Q: The target is a phage tail assembly protein from Azospirillum: MDNETQTQPDELVIELRKPVELTGKVYPELRLREPTCGEVAAAQKAGGGMVADIILVSLVSGVPKPAVEKIGYRDAKQAVDYLAGFM

The starting minibinder is: SKESINNDEIIDLYMKLQDKIEEKEKQGDKEEKEILIELLTKLHKAAVAGDYEALSKLVKVAEKVIKKD

This is the structural model for those sequences.
Amino acid sequence: MDNETQTQPDELVIELRKPVELTGKVYPELRLREPTCGEVAAAQKAGGGMVADIILVSLVSGVPKPAVEKIGYRDAKQAVDYLAGFM
Amino acid sequence: SKESINNDEIIDLYMKLQDKIEEKEKQGDKEEKEILIELLTKLHKAAVAGDYEALSKLVKVAEKVIKKD
Repeated sequence: MDNETQTQPDELVIELRKPVELTGKVYPELRLREPTCGEVAAAQKAGGGMVADIILVSLVSGVPKPAVEKIGYRDAKQAVDYLAGFM
Repeated sequence: SKESINNDEIIDLYMKLQDKIEEKEKQGDKEEKEILIELLTKLHKAAVAGDYEALSKLVKVAEKVIKKD
């Protein structure tokens, strides 16, 4: 069993199944890349588990946290799994 | 590598702006929430682009907005 190596694209664009709207702005996708150590630290300091995951997605994508919180779980899990692959 | 600017100060401002956005959404203050979202978006874009001049201005605006109510 070999779990140590995963091939990760440098950027992942996730097209949301249900685009999210916040204050008249529509977020149709998430653009993700490898987070910096500072971003990971800030997300983990703010909370654990899903809270930290949502914050990290927000920091990396630039999508406001309230909008990220509205993303369907299937898409959110894809984003979280991609980011977790760097850690 | 010199890809983007996202130091501790920028991250801290981003996090505080997000807290403010949530607060305004809860209060139903639509106009203030729109202003904060635009500021957050500009801050992120400037950081990604490595635009030091834009970041300097946006940091000042963000600090004022965060300290104000």

Where do they meet?

A: Binder helix 1 lies across target Gly38, Glu39, Ile55, Ser58, Leu59, Lys65 and Pro66. Helix 2 covers target Leu22, Thr23, Lys25, Ser61 and the loop at Gly62 and Pro64. All structures and binding effects here are computed predictions, not laboratory measurements.

Q: Each trial mutates the best binder so far, the parent. What does p.Gln18Tyr + p.Glu34Gln + p.His44Asp do?

A: It is predicted to bind worse. In the parent, Gln18 hydrogen-bonds to target Ser58 and the Lys65 backbone, Glu34 touches target Thr23, and His44 rests against target Ser61 and Gly62. The variant cannot be placed reliably, and no single mutation can be blamed.

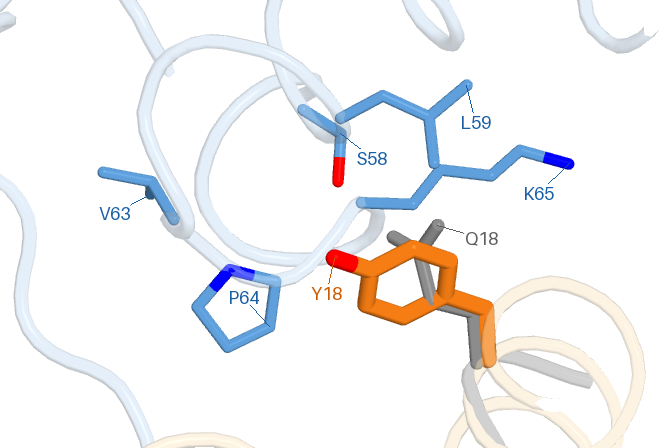
Binder p.Gln18Tyr overlaid on the parent's pose, with the old side chain gray, the new one orange, and target Ser58, Pro64 and Lys65 blue. The close-ups each come from a single predicted structure, whose polar contacts are dashed; the text follows the consensus of the predictions, so the two can differ.

Q: What about p.Ile11Leu + p.Ile37Leu?

A: The calculation disfavors it. Binder Ile11 sits against target Gly38 and Glu39, and Ile37 against target Leu22, Thr23 and Lys25. Leucine is similarly hydrophobic but branches differently, so shape may matter, though the new arrangement is uncertain.

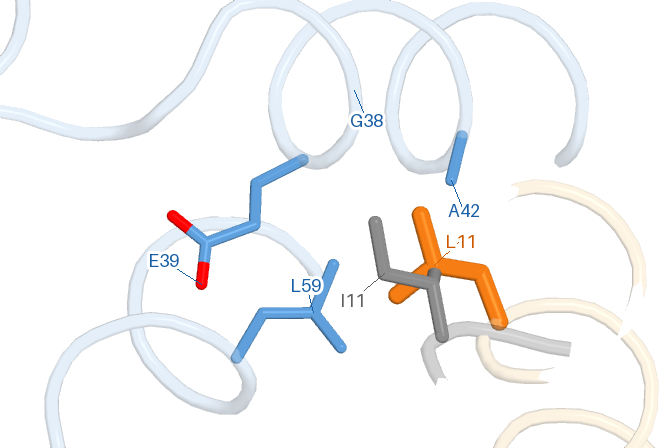
Binder p.Ile11Leu with target Gly38, Glu39, Ala42 and Leu59.

Q: And p.Ile21Ala + p.Glu25Ala + p.Lys30Leu?

A: Predicted binding is worse. Binder Ile21 contacts target Pro66, while binder Glu25 and Lys30 only graze the site. Alanine at 21 may give up that nonpolar contact, but there is no dependable pose to check.

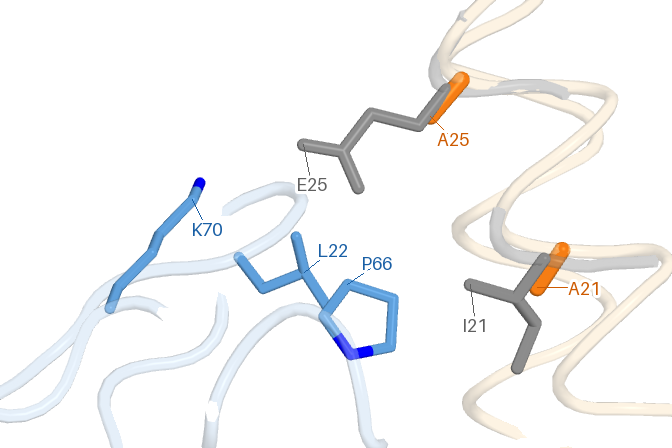
Binder p.Ile21Ala + p.Glu25Ala overlaid on the parent's pose, with target Leu22, Pro66 and Lys70.

Q: How does p.Asp12Glu + p.Gln18Asn fare?

A: It is predicted to bind far better and becomes the parent. Binder Asn18 keeps the hydrogen bonds to target Ser58 and the Lys65 backbone, while binder position 12 has no lasting contact either way. A shorter amide may hold those bonds with less flexibility, but neither mutation is tested alone. The gain comes although binder Glu22 and Ile37 stop nestling against target Lys65 and Lys25, respectively.

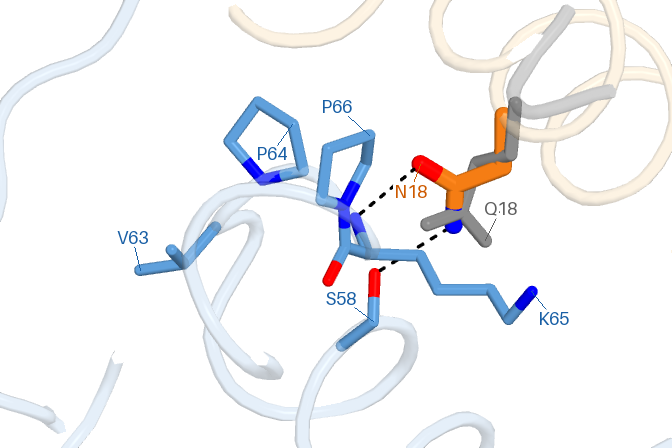
Binder p.Gln18Asn with target Ser58, Pro64 and Lys65.

Q: What happens with p.Glu25Leu?

A: It is strongly disfavored by the calculation. In this parent, Glu25 forms a salt bridge with target Lys70. Leucine cannot, which may be costly in this background, and the variant finds no convincing placement.

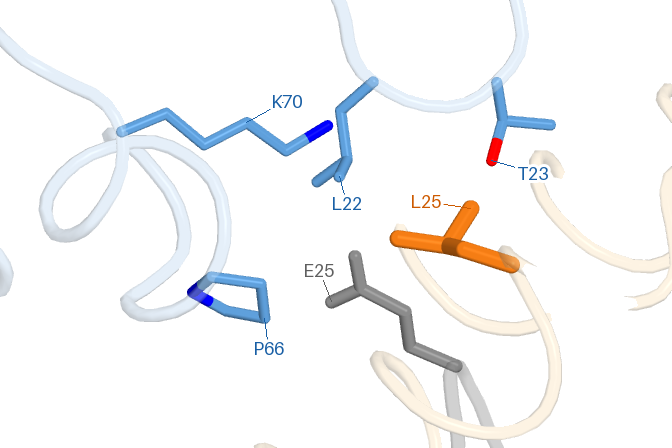
Binder p.Glu25Leu with target Leu22, Pro66 and Lys70.

Q: And p.Val48Glu?

A: The calculation favors it, and it carries forward. Val48, on binder helix 2, has no consistent partner, whereas the longer, negatively charged glutamate forms a salt bridge with target Arg33. That attraction apparently outweighs repulsion from nearby target Glu39.

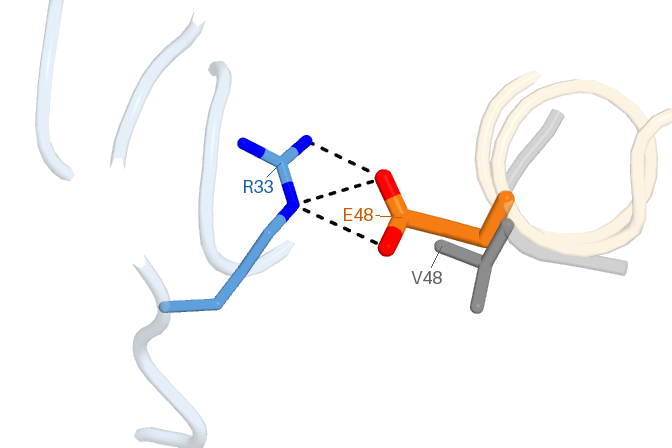
Binder p.Val48Glu with target Arg33.

Q: What does p.Glu34Gln + p.Ile37Val do?

A: Predicted binding is about the same, so the parent stays. Binder Gln34 touches target Thr23 as glutamate does, suggesting that this contact needs no charge. The smaller binder Val37 keeps target Pro64 but loses Leu22, and binder Lys33 loses its hydrogen bond to target Thr23, at little apparent net cost.

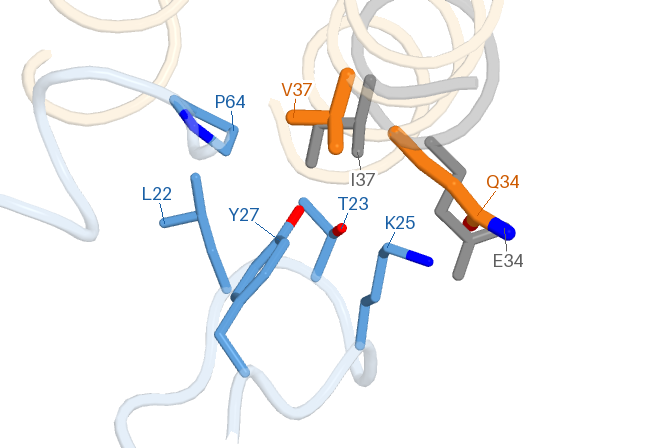
Binder p.Glu34Gln + p.Ile37Val with target Leu22, Thr23 and Pro64.

Q: How about p.Tyr14Ser + p.Asn18Ile + p.Glu34Asn?

A: This variant is predicted to bind far worse. Binder Tyr14 hydrogen-bonds to the side chain and backbone of target Ser58 and covers Leu59 and Gly62. Serine lacks that reach, isoleucine cannot supply binder Asn18's side-chain hydrogen bonds, and asparagine shortens the residue facing target Thr23. Any of these could contribute, and the new contacts are unresolved.

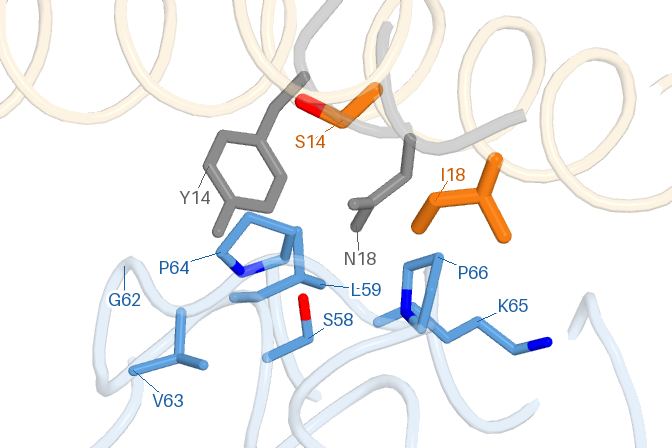
Binder p.Tyr14Ser + p.Asn18Ile with target Ser58, Leu59, Gly62 and Lys65.

Q: What comes of p.Met15Leu + p.Glu25Leu + p.Leu36Ala?

A: Predicted binding is better, making this the parent. Binder Leu15 keeps methionine's contact with target Leu59 but not Ile55. Binder Leu25 trades the salt bridge to target Lys70 for nonpolar contact with Leu22 and Pro66. Binder position 36 stays off the interface, Lys33 loses its hydrogen bond to target Thr23, and Ile37 leaves target Pro64. Since p.Glu25Leu alone is strongly disfavored in an earlier parent, its effect seems to depend on the surrounding sequence, in a way the contacts do not explain.

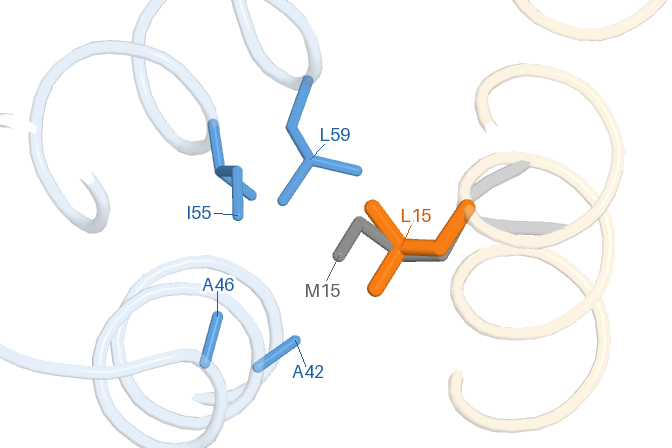
Binder p.Met15Leu with target Ala42, Ala46, Ile55 and Leu59.

Q: And p.Glu38Asp?

A: The calculation is essentially indifferent, and the parent is kept. Neither acid at this helix 2 position steadily engages the target.

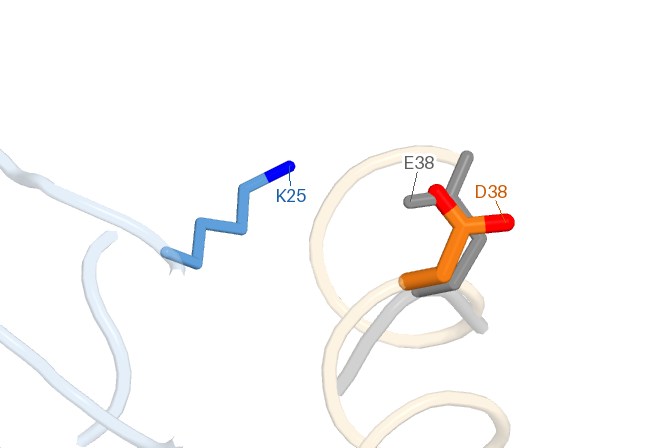
Binder p.Glu38Asp with target Lys25.

Q: What about p.Ile37Val + p.Glu38Asp + p.Leu40Phe?

A: That combination is predicted to bind worse. Binder Phe40 extends leucine's contact with target Pro64 to Gly62 and Val63, binder Val37 touches target Thr23 as well as Leu22, and binder Asp38 stays clear. However, binder Tyr14 loses its hydrogen bonds and packing with target Ser58. The bulkier ring or smaller valine may shift the binder, gaining surface contact at the expense of those bonds.

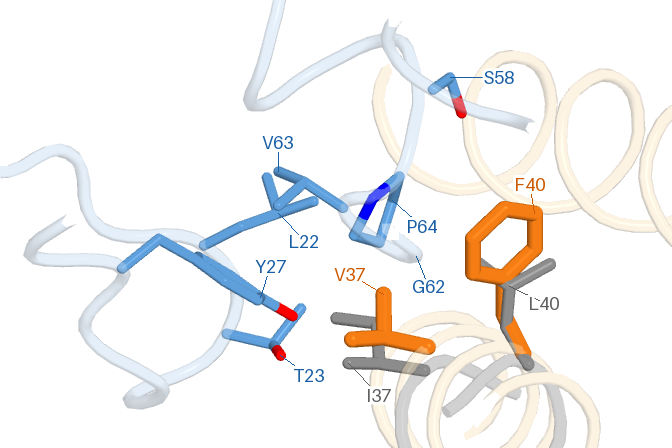
Binder p.Ile37Val + p.Leu40Phe with target Leu22, Thr23, Gly62, Val63 and Pro64.

Q: How does p.Leu15Tyr + p.Glu34Asp + p.His44Phe do?

A: The calculation disfavors it heavily. The parent's His44 hydrogen-bonds to the backbone of target Leu59, Val60 and Gly62, which phenylalanine's ring cannot do. Tyrosine might also crowd target Leu59, and aspartate fall short of target Thr23. Without a trustworthy pose, these remain guesses.

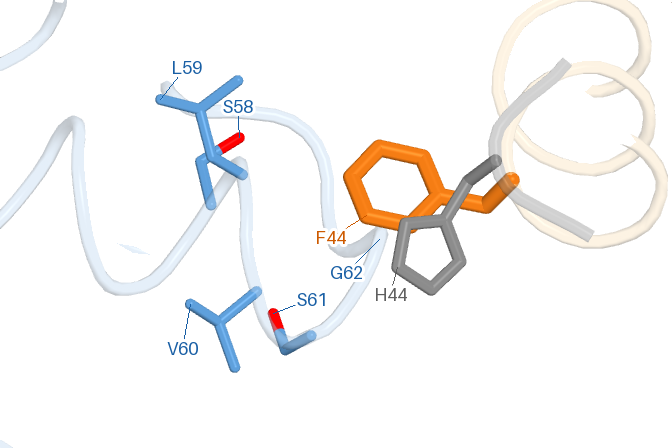
Binder p.His44Phe overlaid on the parent's pose, with target Leu59, Val60, Ser61 and Gly62.

Q: And p.Glu34Ala + p.Ile37Val?

A: Far worse binding is predicted. Both mutations trim helix 2 side chains, which touch target Thr23 and Leu22 respectively, and no clear binding mode emerges. Valine is tolerated beside Gln34 in an earlier parent, so the alanine or the changed background may make the difference.

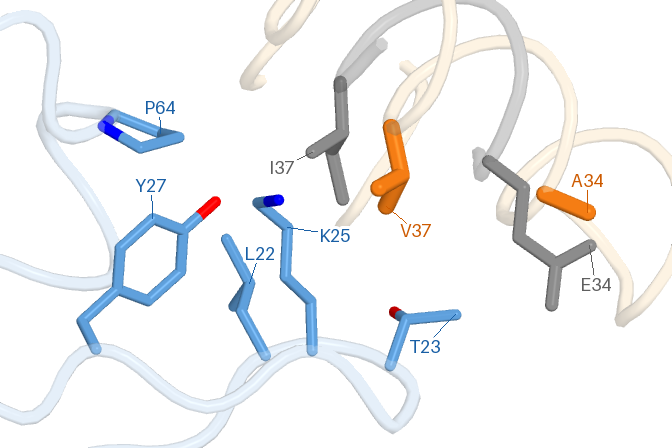
Binder p.Glu34Ala + p.Ile37Val overlaid on the parent's pose, with target Leu22, Thr23 and Lys25.

Q: What does p.Asp8Ala + p.Ile37Val give?

A: It is predicted to bind much worse. Binder position 8 has no stable contact before or after, and Val37 keeps target Leu22 while adding Lys25. Binder helix 1 gains contacts with target Ala42, Lys45 and Ile55, but its Ile11 leaves target Gly38 and its Tyr14 stops hydrogen-bonding to target Ser58. This suggests an unhelpful shift of the helix, though which mutation causes it is unclear.

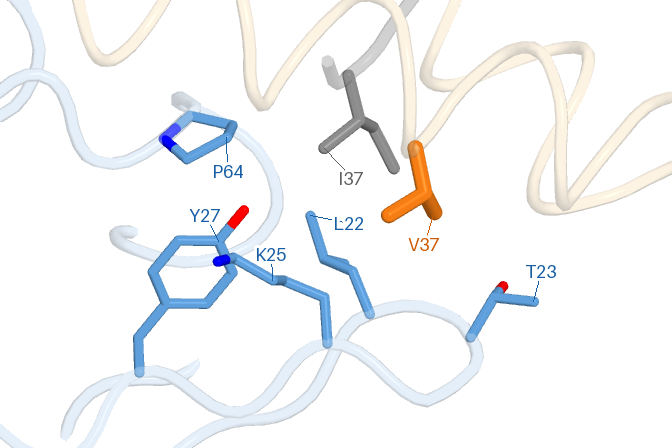
Binder p.Ile37Val with target Leu22, Thr23 and Lys25.

Q: How about p.Leu25Asn + p.Lys30Arg + p.Glu48Trp?

A: It is disfavored by a wide margin in the calculation. Binder Asn25 loses target Pro66 and only brushes Leu22, while binder position 30 still just skims target Thr23. Binder Trp48 lies against target Arg33 without the salt bridge, and binder His44 loses its bond to the target Leu59 backbone. These losses seem to outweigh new contacts elsewhere with target Pro64 and Thr23.

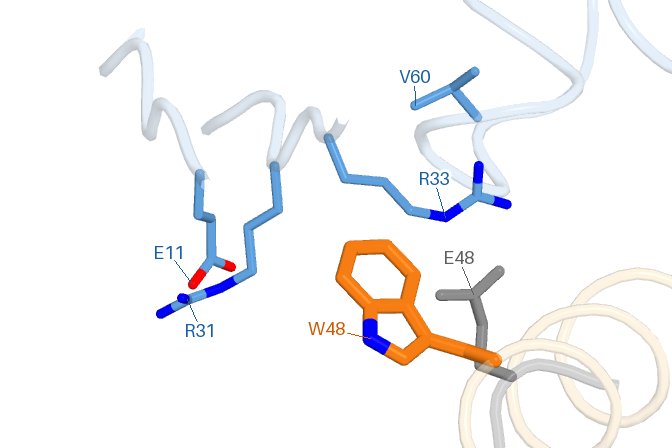
Binder p.Glu48Trp with target Arg31, Arg33 and Val60.

Q: And p.Glu22Arg + p.Leu25Phe + p.Glu34Lys?

A: Predicted binding is far worse. The parent's Glu22 forms a salt bridge with target Lys65, which arginine could repel despite nearby target Glu69. Phenylalanine may fit poorly against target Leu22 and Pro66, and lysine reverses the charge beside target Thr23. The variant's position is too uncertain to tell these apart.

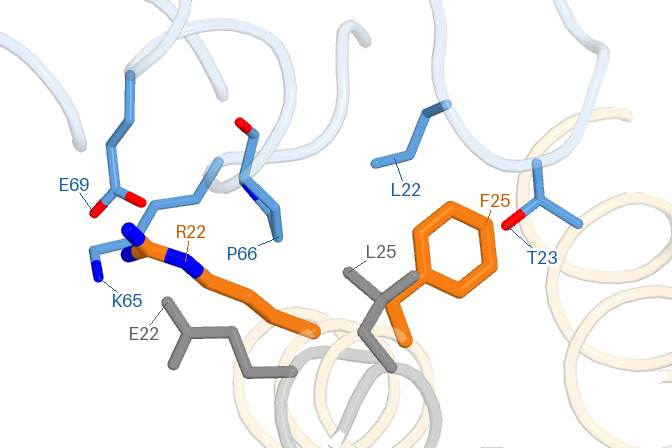
Binder p.Glu22Arg + p.Leu25Phe overlaid on the parent's pose, with target Leu22, Lys65, Pro66 and Glu69.

Q: Which design is best overall?

A: The one carrying p.Asp12Glu + p.Met15Leu + p.Gln18Asn + p.Glu25Leu + p.Leu36Ala + p.Val48Glu. It has a confidently modelled interface and is predicted to bind far better than the start: SKESINNDEIIELYLKLNDKIEEKLKQGDKEEKEIAIELLTKLHKAAEAGDYEALSKLVKVAEKVIKKD

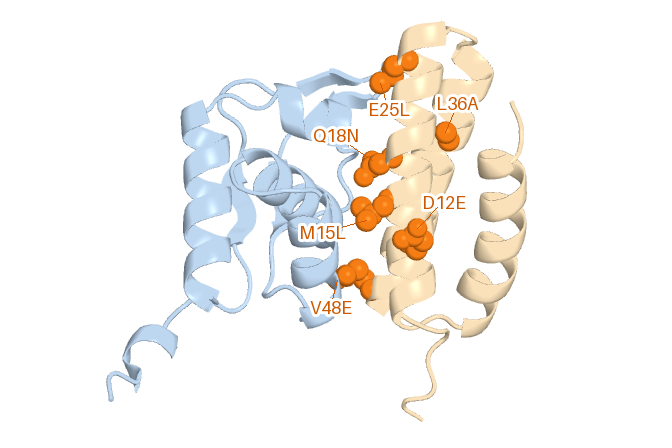
The final complex, with the target pale blue, the binder pale orange, and side chains differing from the start as orange spheres.

Q: What does this target want from a binder?

A: The predictions favor a hydrogen-bonding centre: binder Tyr14 and the short amide Asn18 on target Ser58, with Asn18 and the polar ring of His44 also reaching target backbone. Around it, they favor aliphatic side chains at binder positions 11, 15, 25, 37 and 40, against target Leu59, Leu22, Pro66 and Pro64. Acids at binder 22 and 48 pair with target Lys65 and Arg33, and Glu48 is the only gain isolated by a single mutation.

Mostly on evidence from combined mutations, the predictions disfavor removing those hydrogen bonds or salt bridges, adding bulky aromatics, or trimming binder 34 and 37 together. Leu25 and Val37 in the binder appear to depend on context, and extra contacts do not seem to compensate for pulling binder Tyr14 off target Ser58.